Biochemist: A protein surface that mixes hydrophobic side chains with charges poses a problem: a binder must make up for the water it displaces from each polar group. How does that play out on the Cro/Cl protein?

The target is: MAETLRTHRERAKLTQKEVAEMIGVTPNTINNWEKDSSNLKDFYTKKFMEIYKVTYDDIFLGKEHRISVPLLNKHAS

The starting two-helix minibinder is: GLTRREALEQLLHDVKFAHMIFYNRSHNALVDLAEEAEASGGEKRARLERKIERKKKIVLRILDRFEERIRRIERLIAQ

In silico complex, binder last:
């Protein structure tokens, strides 16, 4: 199941400030991306995957509240 | 990469990344339409609901093609 950037950060037990320092951005930038990752540039997406040690199937990109909206169902009957 | 295996692994990485990006952008676009439909009524809502269903079918077909391409590359690596 794909999870948000916030969930991955919390599972890694890192603060927004710590992740910001790793990437070279501000903590406010991390917070904004966690609320809405829809337009996150590929460079930063790959950085998060490296930091959180996750793969493509594990990451949700979009407005955070939308993770629970299952519009794409591969098993249509 | 320099070897056949390294080149296939890089291709797999790129295709999986493109698959994830397409999935997320398509899902966000569908949610935008669904929210507009929920805020609409009558014929406009019906049109939006038909648009959503058409777009879902197209998106699901493209996602299936991504998954087939990924499986093919994985099989080549396993050889």
């Amino acid at each position: 199941m794909a999870e948000t950037l916030r969930t991955h950060r919390e599972r890694a037990k890192l603060t927004q400030k710590e992740v910001a320092e790793m990437i070279g951005v501000t903590p406010n930038t991390i917070n904004n991306w966690e609320k809405d990752s829809s337009n996150l540039k590929d460079f930063y997406t790959k950085k998060f995957m490296e930091i959180y040690k996750v793969t493509y199937d594990d990451i949700f990109l979009g407005k955070e509240h939308r993770i629970s909206v299952p519009l794409l169902n591969k098993h249509a009957s | 990469g320099l070897t056949r295996r390294e080149a296939l692994e890089q291709l797999l990485h790129d295709v999986k990344f493109a698959h994830m990006i397409f999935y997320n952008r398509s899902h966000n676009a569908l949610v935008d339409l669904a929210e507009e439909a929920e805020a609409s009524g009558g014929e406009k809502r019906a049109r939006l609901e038909r648009k959503i269903e058409r777009k879902k079918k197209i998106v699901l077909r493209i996602l299936d093609r991504f998954e087939e391409r990924i499986r093919r590359i994985e099989r080549l690596i396993a050889q």

Structural biologist: All the structures and binding outcomes here are computed, not measured. The starting design has no reliable predicted placement on the target.

Biochemist: Weaker or stronger: the binder with Phe17→Lys in helix 1 and Glu67→Asp in helix 2, where neither old residue has assignable contacts?

Structural biologist: Weaker, by prediction. Its placement is still uncertain, so contacts cannot explain why.

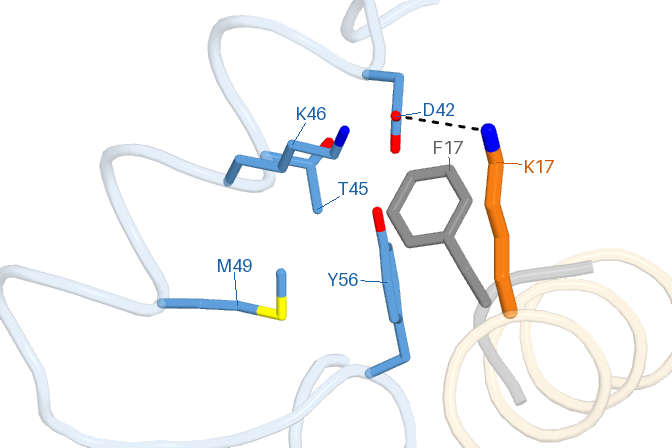
Binder Phe17→Lys near target Asp42, Thr45, Lys46, Met49 and Tyr56, with the old side chain gray, the new one orange and target residues blue. Only one of the repeated predictions is pictured each time, with dashes for its possible hydrogen bonds; the text goes by what most predictions agree on, which may be fewer bonds.

Biochemist: Should Asn24→Phe, in helix 1 of that same unplaced binder, be considered a downgrade?

Structural biologist: No, a predicted upgrade, and it becomes the working design. Phe24 rests against target Ile59, Phe60 and Leu61. This hydrophobic loop probably suits an aromatic ring better than a polar amide.

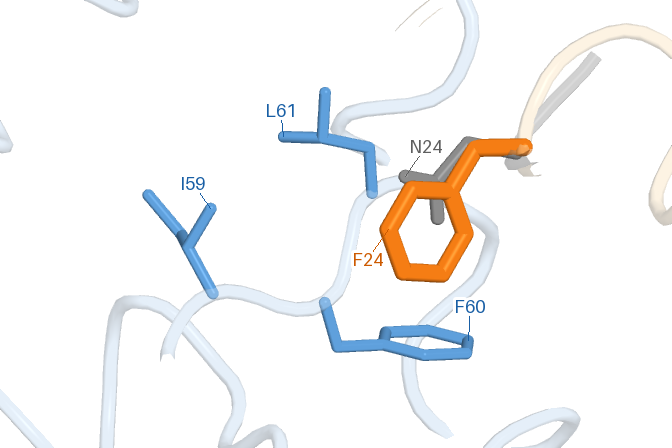
Binder Asn24→Phe beside target Ile59, Phe60 and Leu61.

Biochemist: Binder Arg25 grazes target Asp42, while Leu60 in helix 2 meets target Leu72 and Lys74. Does the variant with Arg25→Met and Leu60→Ala lose affinity?

Structural biologist: Yes, the predicted loss is large, and no dependable pose remains. Lost charge and lost packing could both contribute.

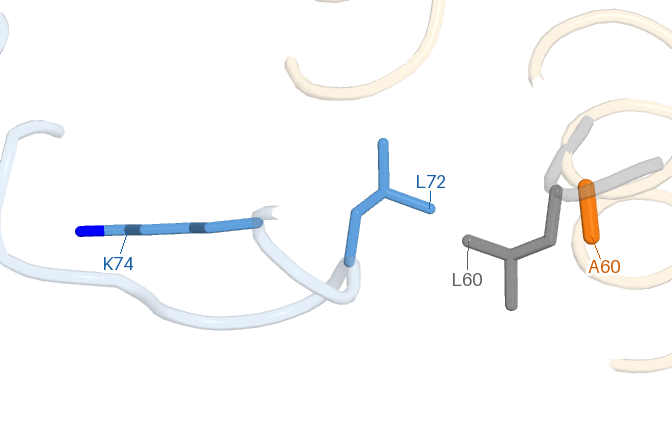
Binder Leu60→Ala beside target Leu72 and Lys74.

Biochemist: Weaker or stronger with Phe24→Gln, replacing the ring against target Ile59, Phe60 and Leu61?

Structural biologist: Much weaker in the model, with no clear placement. Like the original asparagine, glutamine offers an amide where the target apparently favors a nonpolar surface.

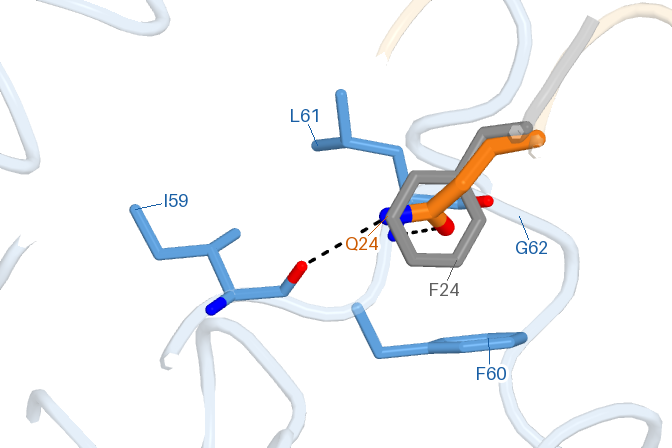
Binder Phe24→Gln with target Ile59, Phe60, Leu61 and Gly62.

Biochemist: In helix 1, Leu30 touches target Leu72, and Val31 touches target Arg66, Val69 and Leu71. Is Leu30→Val with Val31→Ala a downgrade?

Structural biologist: No, a computed upgrade, and both substitutions are kept. Val30 now meets target Leu71, and Ala31 retains target Arg66. Smaller side chains may let the helix settle better, though neither substitution can be credited alone.

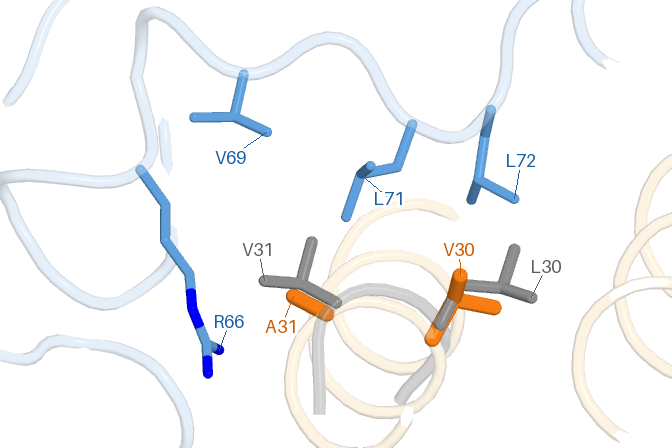
Binder Leu30→Val and Val31→Ala with target Arg66, Val69, Leu71 and Leu72.

Biochemist: Binder Arg25 now forms a salt bridge with target Asp42. Does Arg25→Met alone lose affinity?

Structural biologist: Yes, predicted affinity falls. Methionine finds no stable partner, and binder Met20 loses target Ile59. A neutral side chain cannot replace the charge pairing, which is the likely cost.

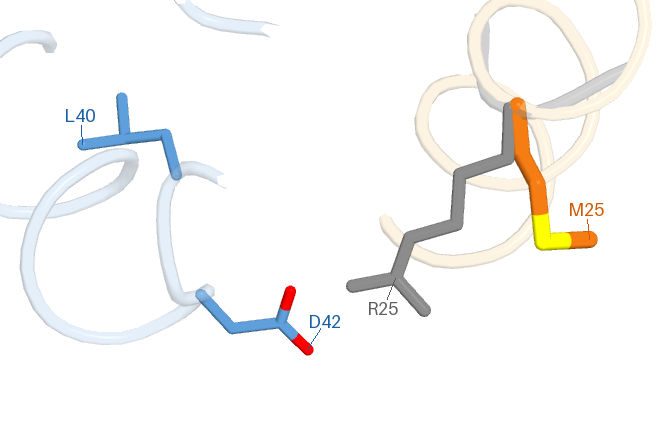
Binder Arg25→Met near target Leu40 and Asp42.

Biochemist: Weaker or stronger with Phe24→Arg, at the contact with target Ile59, Phe60 and Leu61?

Structural biologist: Far weaker, by prediction, and the pose becomes uncertain. Arginine is large, but burying its charge against that loop is probably expensive.

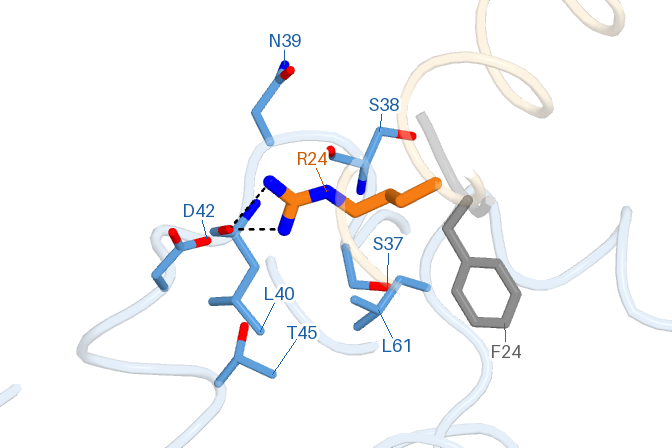
Binder Phe24→Arg with target residues including Ser38, Leu40, Asp42 and Leu61.

Biochemist: Tyr23 in helix 1 leans on target Leu72, and binder Glu67 brushes target Lys74. Is Tyr23→Arg with Glu67→Asn a downgrade?

Structural biologist: Yes, a predicted downgrade. Arg23 hydrogen-bonds to the target's Leu72 backbone, and Asn67 stays marginal. Binder Lys56 gains packing on target Leu72, but binder His27 loses both that residue and its hydrogen bond to target Val69. The exchange may disturb the neighboring fit.

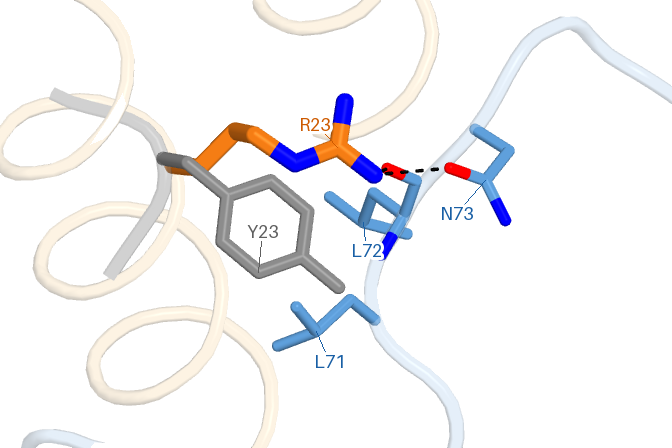
Binder Tyr23→Arg beside target Leu71, Leu72 and Asn73.

Biochemist: Binder Phe17 lies among target Asp42, Thr45, Lys46, Met49 and Tyr56, while Phe24 covers the target's hydrophobic loop. Does Phe17→Tyr with Phe24→Val lose affinity?

Structural biologist: Yes, a great deal in the model, along with any reliable pose. Valine may be too short, or the added hydroxyl hard to bury; this variant cannot separate the two.

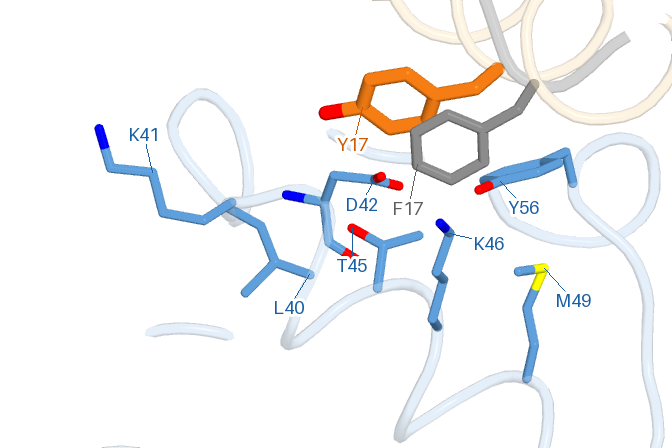
Binder Phe17→Tyr with target residues including Asp42, Thr45, Lys46, Met49 and Tyr56.

Biochemist: His13 in helix 1 packs against target Tyr56 and hydrogen-bonds to it. Weaker or stronger with His13→Val?

Structural biologist: Predicted weaker. Valine hardly reaches the tyrosine, and binder Met20 loses target Ile59. The position seems to need reach or a hydrogen-bonding group, and valine offers neither.

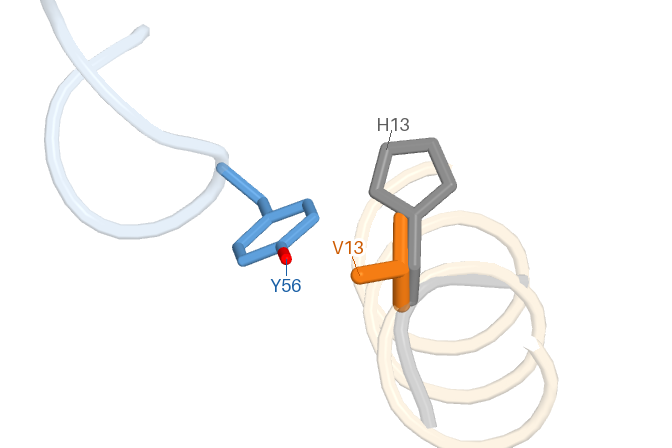
Binder His13→Val beside target Tyr56.

Biochemist: His27 in helix 1 touches target Leu71 and Leu72 and hydrogen-bonds to the target's Val69 backbone. Asp64 in helix 2 forms a salt bridge with target Lys74. Is His27→Phe with Asp64→Leu a downgrade?

Structural biologist: No, a large predicted upgrade, and both enter the working design. Phe27 nestles among target Phe60, Arg66, Val69, Leu71 and Leu72, whereas Leu64 has no lasting contact. Binder Asn28 gains packing on target Ser38, and binder Glu35 a hydrogen bond to target His65. Broader nonpolar packing plausibly outweighs the lost polar bonds, although neither substitution is isolated.

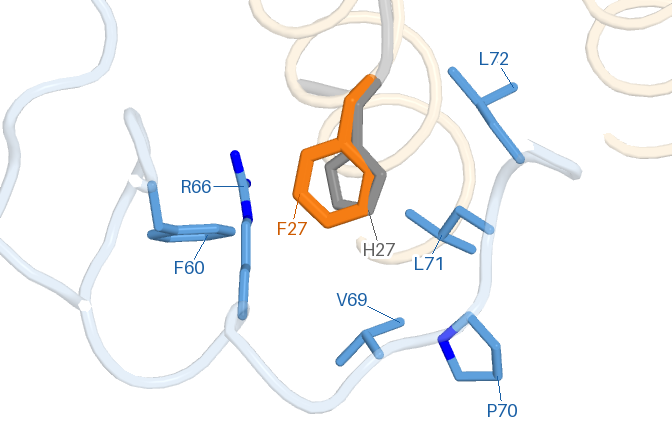
Binder His27→Phe with target Phe60, Arg66, Val69, Pro70, Leu71 and Leu72.

Biochemist: Binder Phe17 now contacts target Asp42, Thr45, Lys46 and Met49, and Phe24 keeps its loop contacts. Does Phe17→Lys with Phe24→Met lose affinity?

Structural biologist: Yes, computed affinity drops sharply, and placement becomes unreliable. Lysine may be repelled by target Lys46, and flexible methionine may be a poor stand-in for a flat ring.

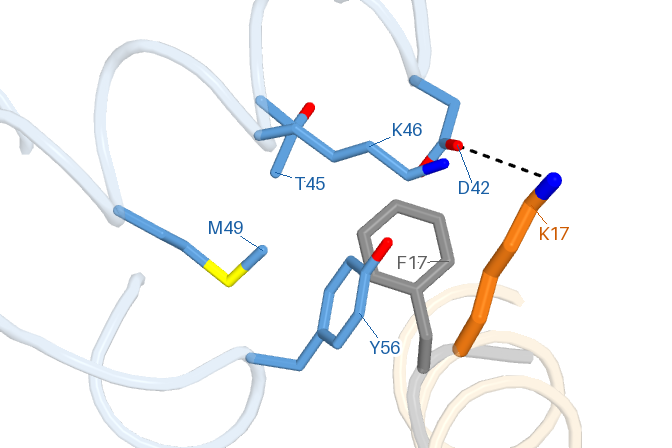
Binder Phe17→Lys with target Asp42, Thr45, Lys46, Met49 and Tyr56.

Biochemist: Binder Tyr23 rests on target Leu72 and Lys74. Weaker or stronger with Tyr23→Asp?

Structural biologist: Much weaker, by prediction. Aspartate holds no contact, despite the nearby lysine. Binder Arg25 regains its salt bridge to target Asp42, but binder His13 loses its hydrogen bond and binder Val30 its packing. A short carboxylate probably cannot replace the ring's coverage of leucine and the lysine's hydrocarbon stem.

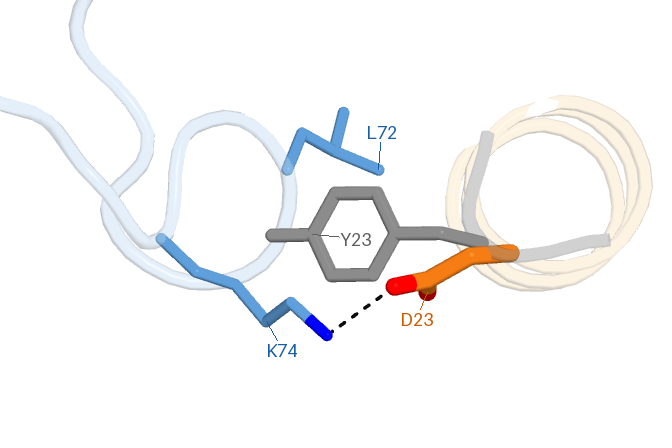
Binder Tyr23→Asp beside target Leu72 and Lys74.

Biochemist: Suppose Tyr23→Asp comes with Ser26→Trp, at a helix 1 serine that skims target Leu72. Is that a downgrade from the working design?

Structural biologist: Yes, a large one in the model. Asp23 only grazes target His75, and Trp26 finds no steady partner. The same His13 and Val30 interactions disappear, and binder Phe27 loses target Val69. A ring at position 26 apparently cannot make up for the missing tyrosine.

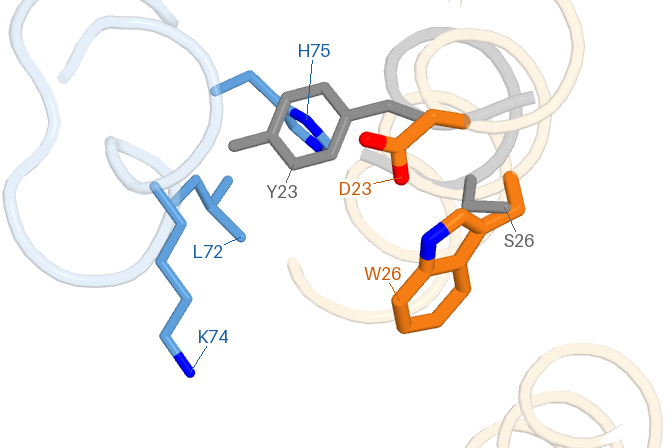
Binder Tyr23→Asp and Ser26→Trp with target Leu72, Lys74 and His75.

Biochemist: Binder His13 hydrogen-bonds to target Tyr56. Farther along helix 1, Glu35 hydrogen-bonds to target His65 and pairs with target Arg66. Does His13→Phe with Glu35→Leu lose affinity?

Structural biologist: Yes, a loss is predicted. Phe13 meets target Met49 and Tyr56, but Leu35 has no stable contact. Elsewhere the binder gains a backbone hydrogen bond to target Leu72 and touches target Ala76, while losing some packing on target Val69, Leu71 and Leu72. The surrendered polar bonds probably matter more than the gains.

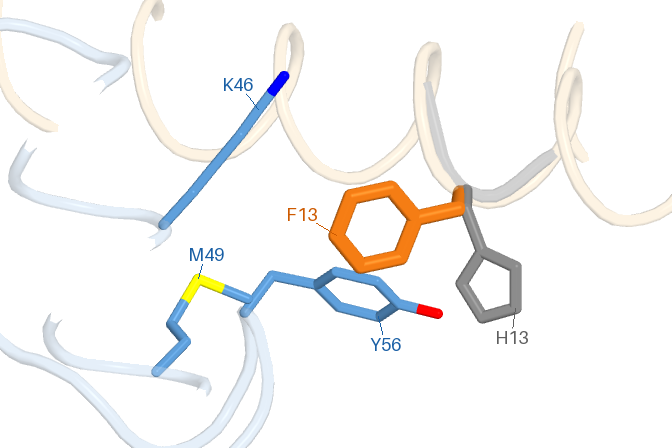
Binder His13→Phe with target Lys46, Met49 and Tyr56.

Biochemist: Weaker or stronger with His13→Glu and Leu60→Phe, replacing that same histidine and a leucine that now just reaches target Asn73?

Structural biologist: Neither; predicted binding is similar, and the working design stays. Glu13 keeps packing and hydrogen bonding with target Tyr56, adding a backbone hydrogen bond, while the new phenylalanine touches target Ala76. Preserving the polar link may explain the tolerance, though the substitutions could also offset each other.

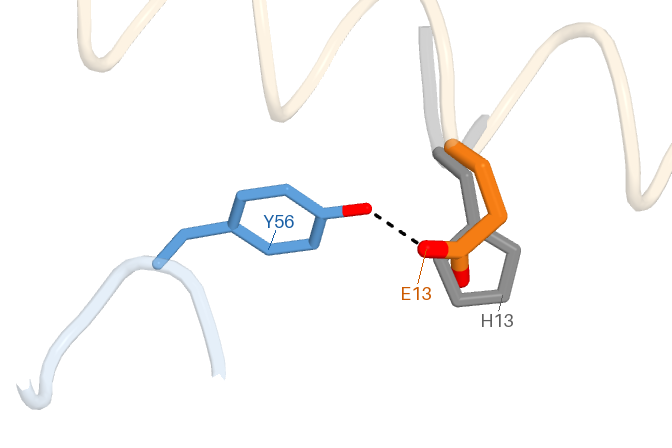
Binder His13→Glu beside target Tyr56.

Biochemist: Asp32 in helix 1 forms a salt bridge with target Arg66, and Lys56 in helix 2 brushes target Leu71 and Leu72. Does Asp32→Pro with Lys56→Glu lose affinity?

Structural biologist: Yes, the expected loss is severe, with no trustworthy pose. Proline removes a charge partner and probably distorts the helix, though the charge reversal may contribute too.

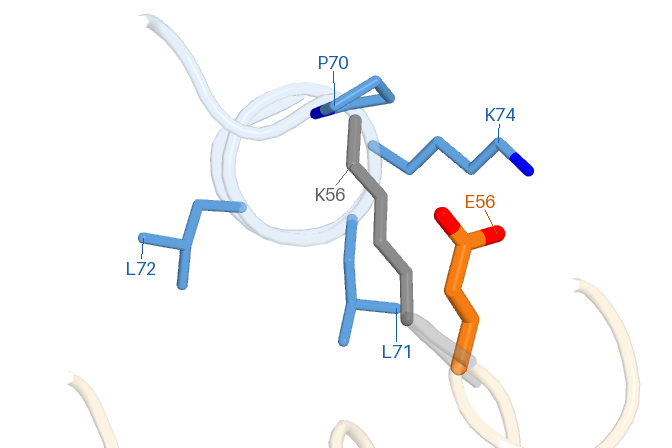
Binder Lys56→Glu near target Pro70, Leu71, Leu72 and Lys74.

Biochemist: Ile21 in helix 1 makes only glancing contact with target Asp42 and Leu61. Is Ile21→Val a downgrade?

Structural biologist: No, essentially a lateral move in the model, and it is not carried forward. Valine still grazes target Asp42, though binder Tyr23 loses target Lys74. Trimming such a peripheral side chain probably costs little.

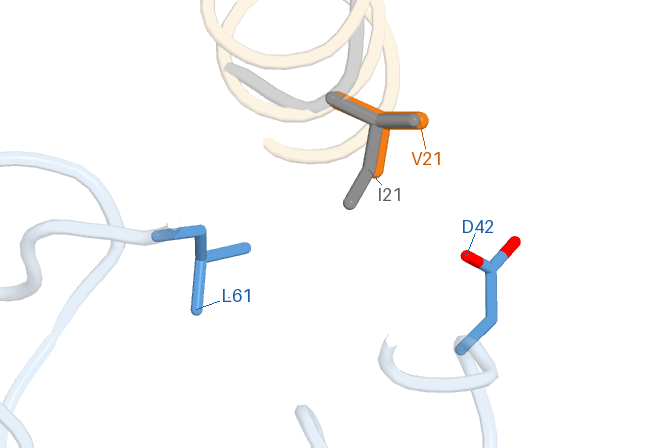
Binder Ile21→Val near target Asp42 and Leu61.

Biochemist: Which design comes out best overall?

Structural biologist: The one carrying Asn24→Phe, His27→Phe, Leu30→Val, Val31→Ala and Asp64→Leu. It is predicted to bind far better than the start, with a confidently modelled interface.

Its sequence is: GLTRREALEQLLHDVKFAHMIFYFRSFNAVADLAEEAEASGGEKRARLERKIERKKKIVLRILLRFEERIRRIERLIAQ

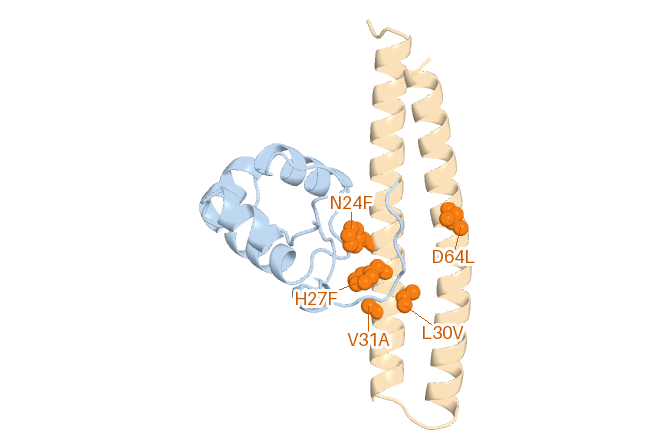
The final complex, with the target pale blue, the binder pale orange and side chains that differ from the start as orange spheres.

Biochemist: So what does this target want from a binder?

Structural biologist: The predictions favor an aromatic face along helix 1. Phe24 covers target Ile59, Phe60 and Leu61, and Tyr23 covers target Leu72 and Lys74; single substitutions support both. Phe17 near target Met49 and Phe27 near target Val69 and Leu71 also look important, though their evidence comes from paired changes. Beside them, the smaller Val30 and Ala31 are favored together.

Around that face, the predictions favor polar partners: a hydrogen-bonding side chain at binder position 13 for target Tyr56, arginine at 25 for target Asp42 or the backbone of target Ser38 and Leu40, and probably acids at 32 and 35 for target Arg66. They argue against amides or arginine at 24, aspartate at 23, hydrophobic replacements for those polar partners and, less certainly, proline within the binding helix.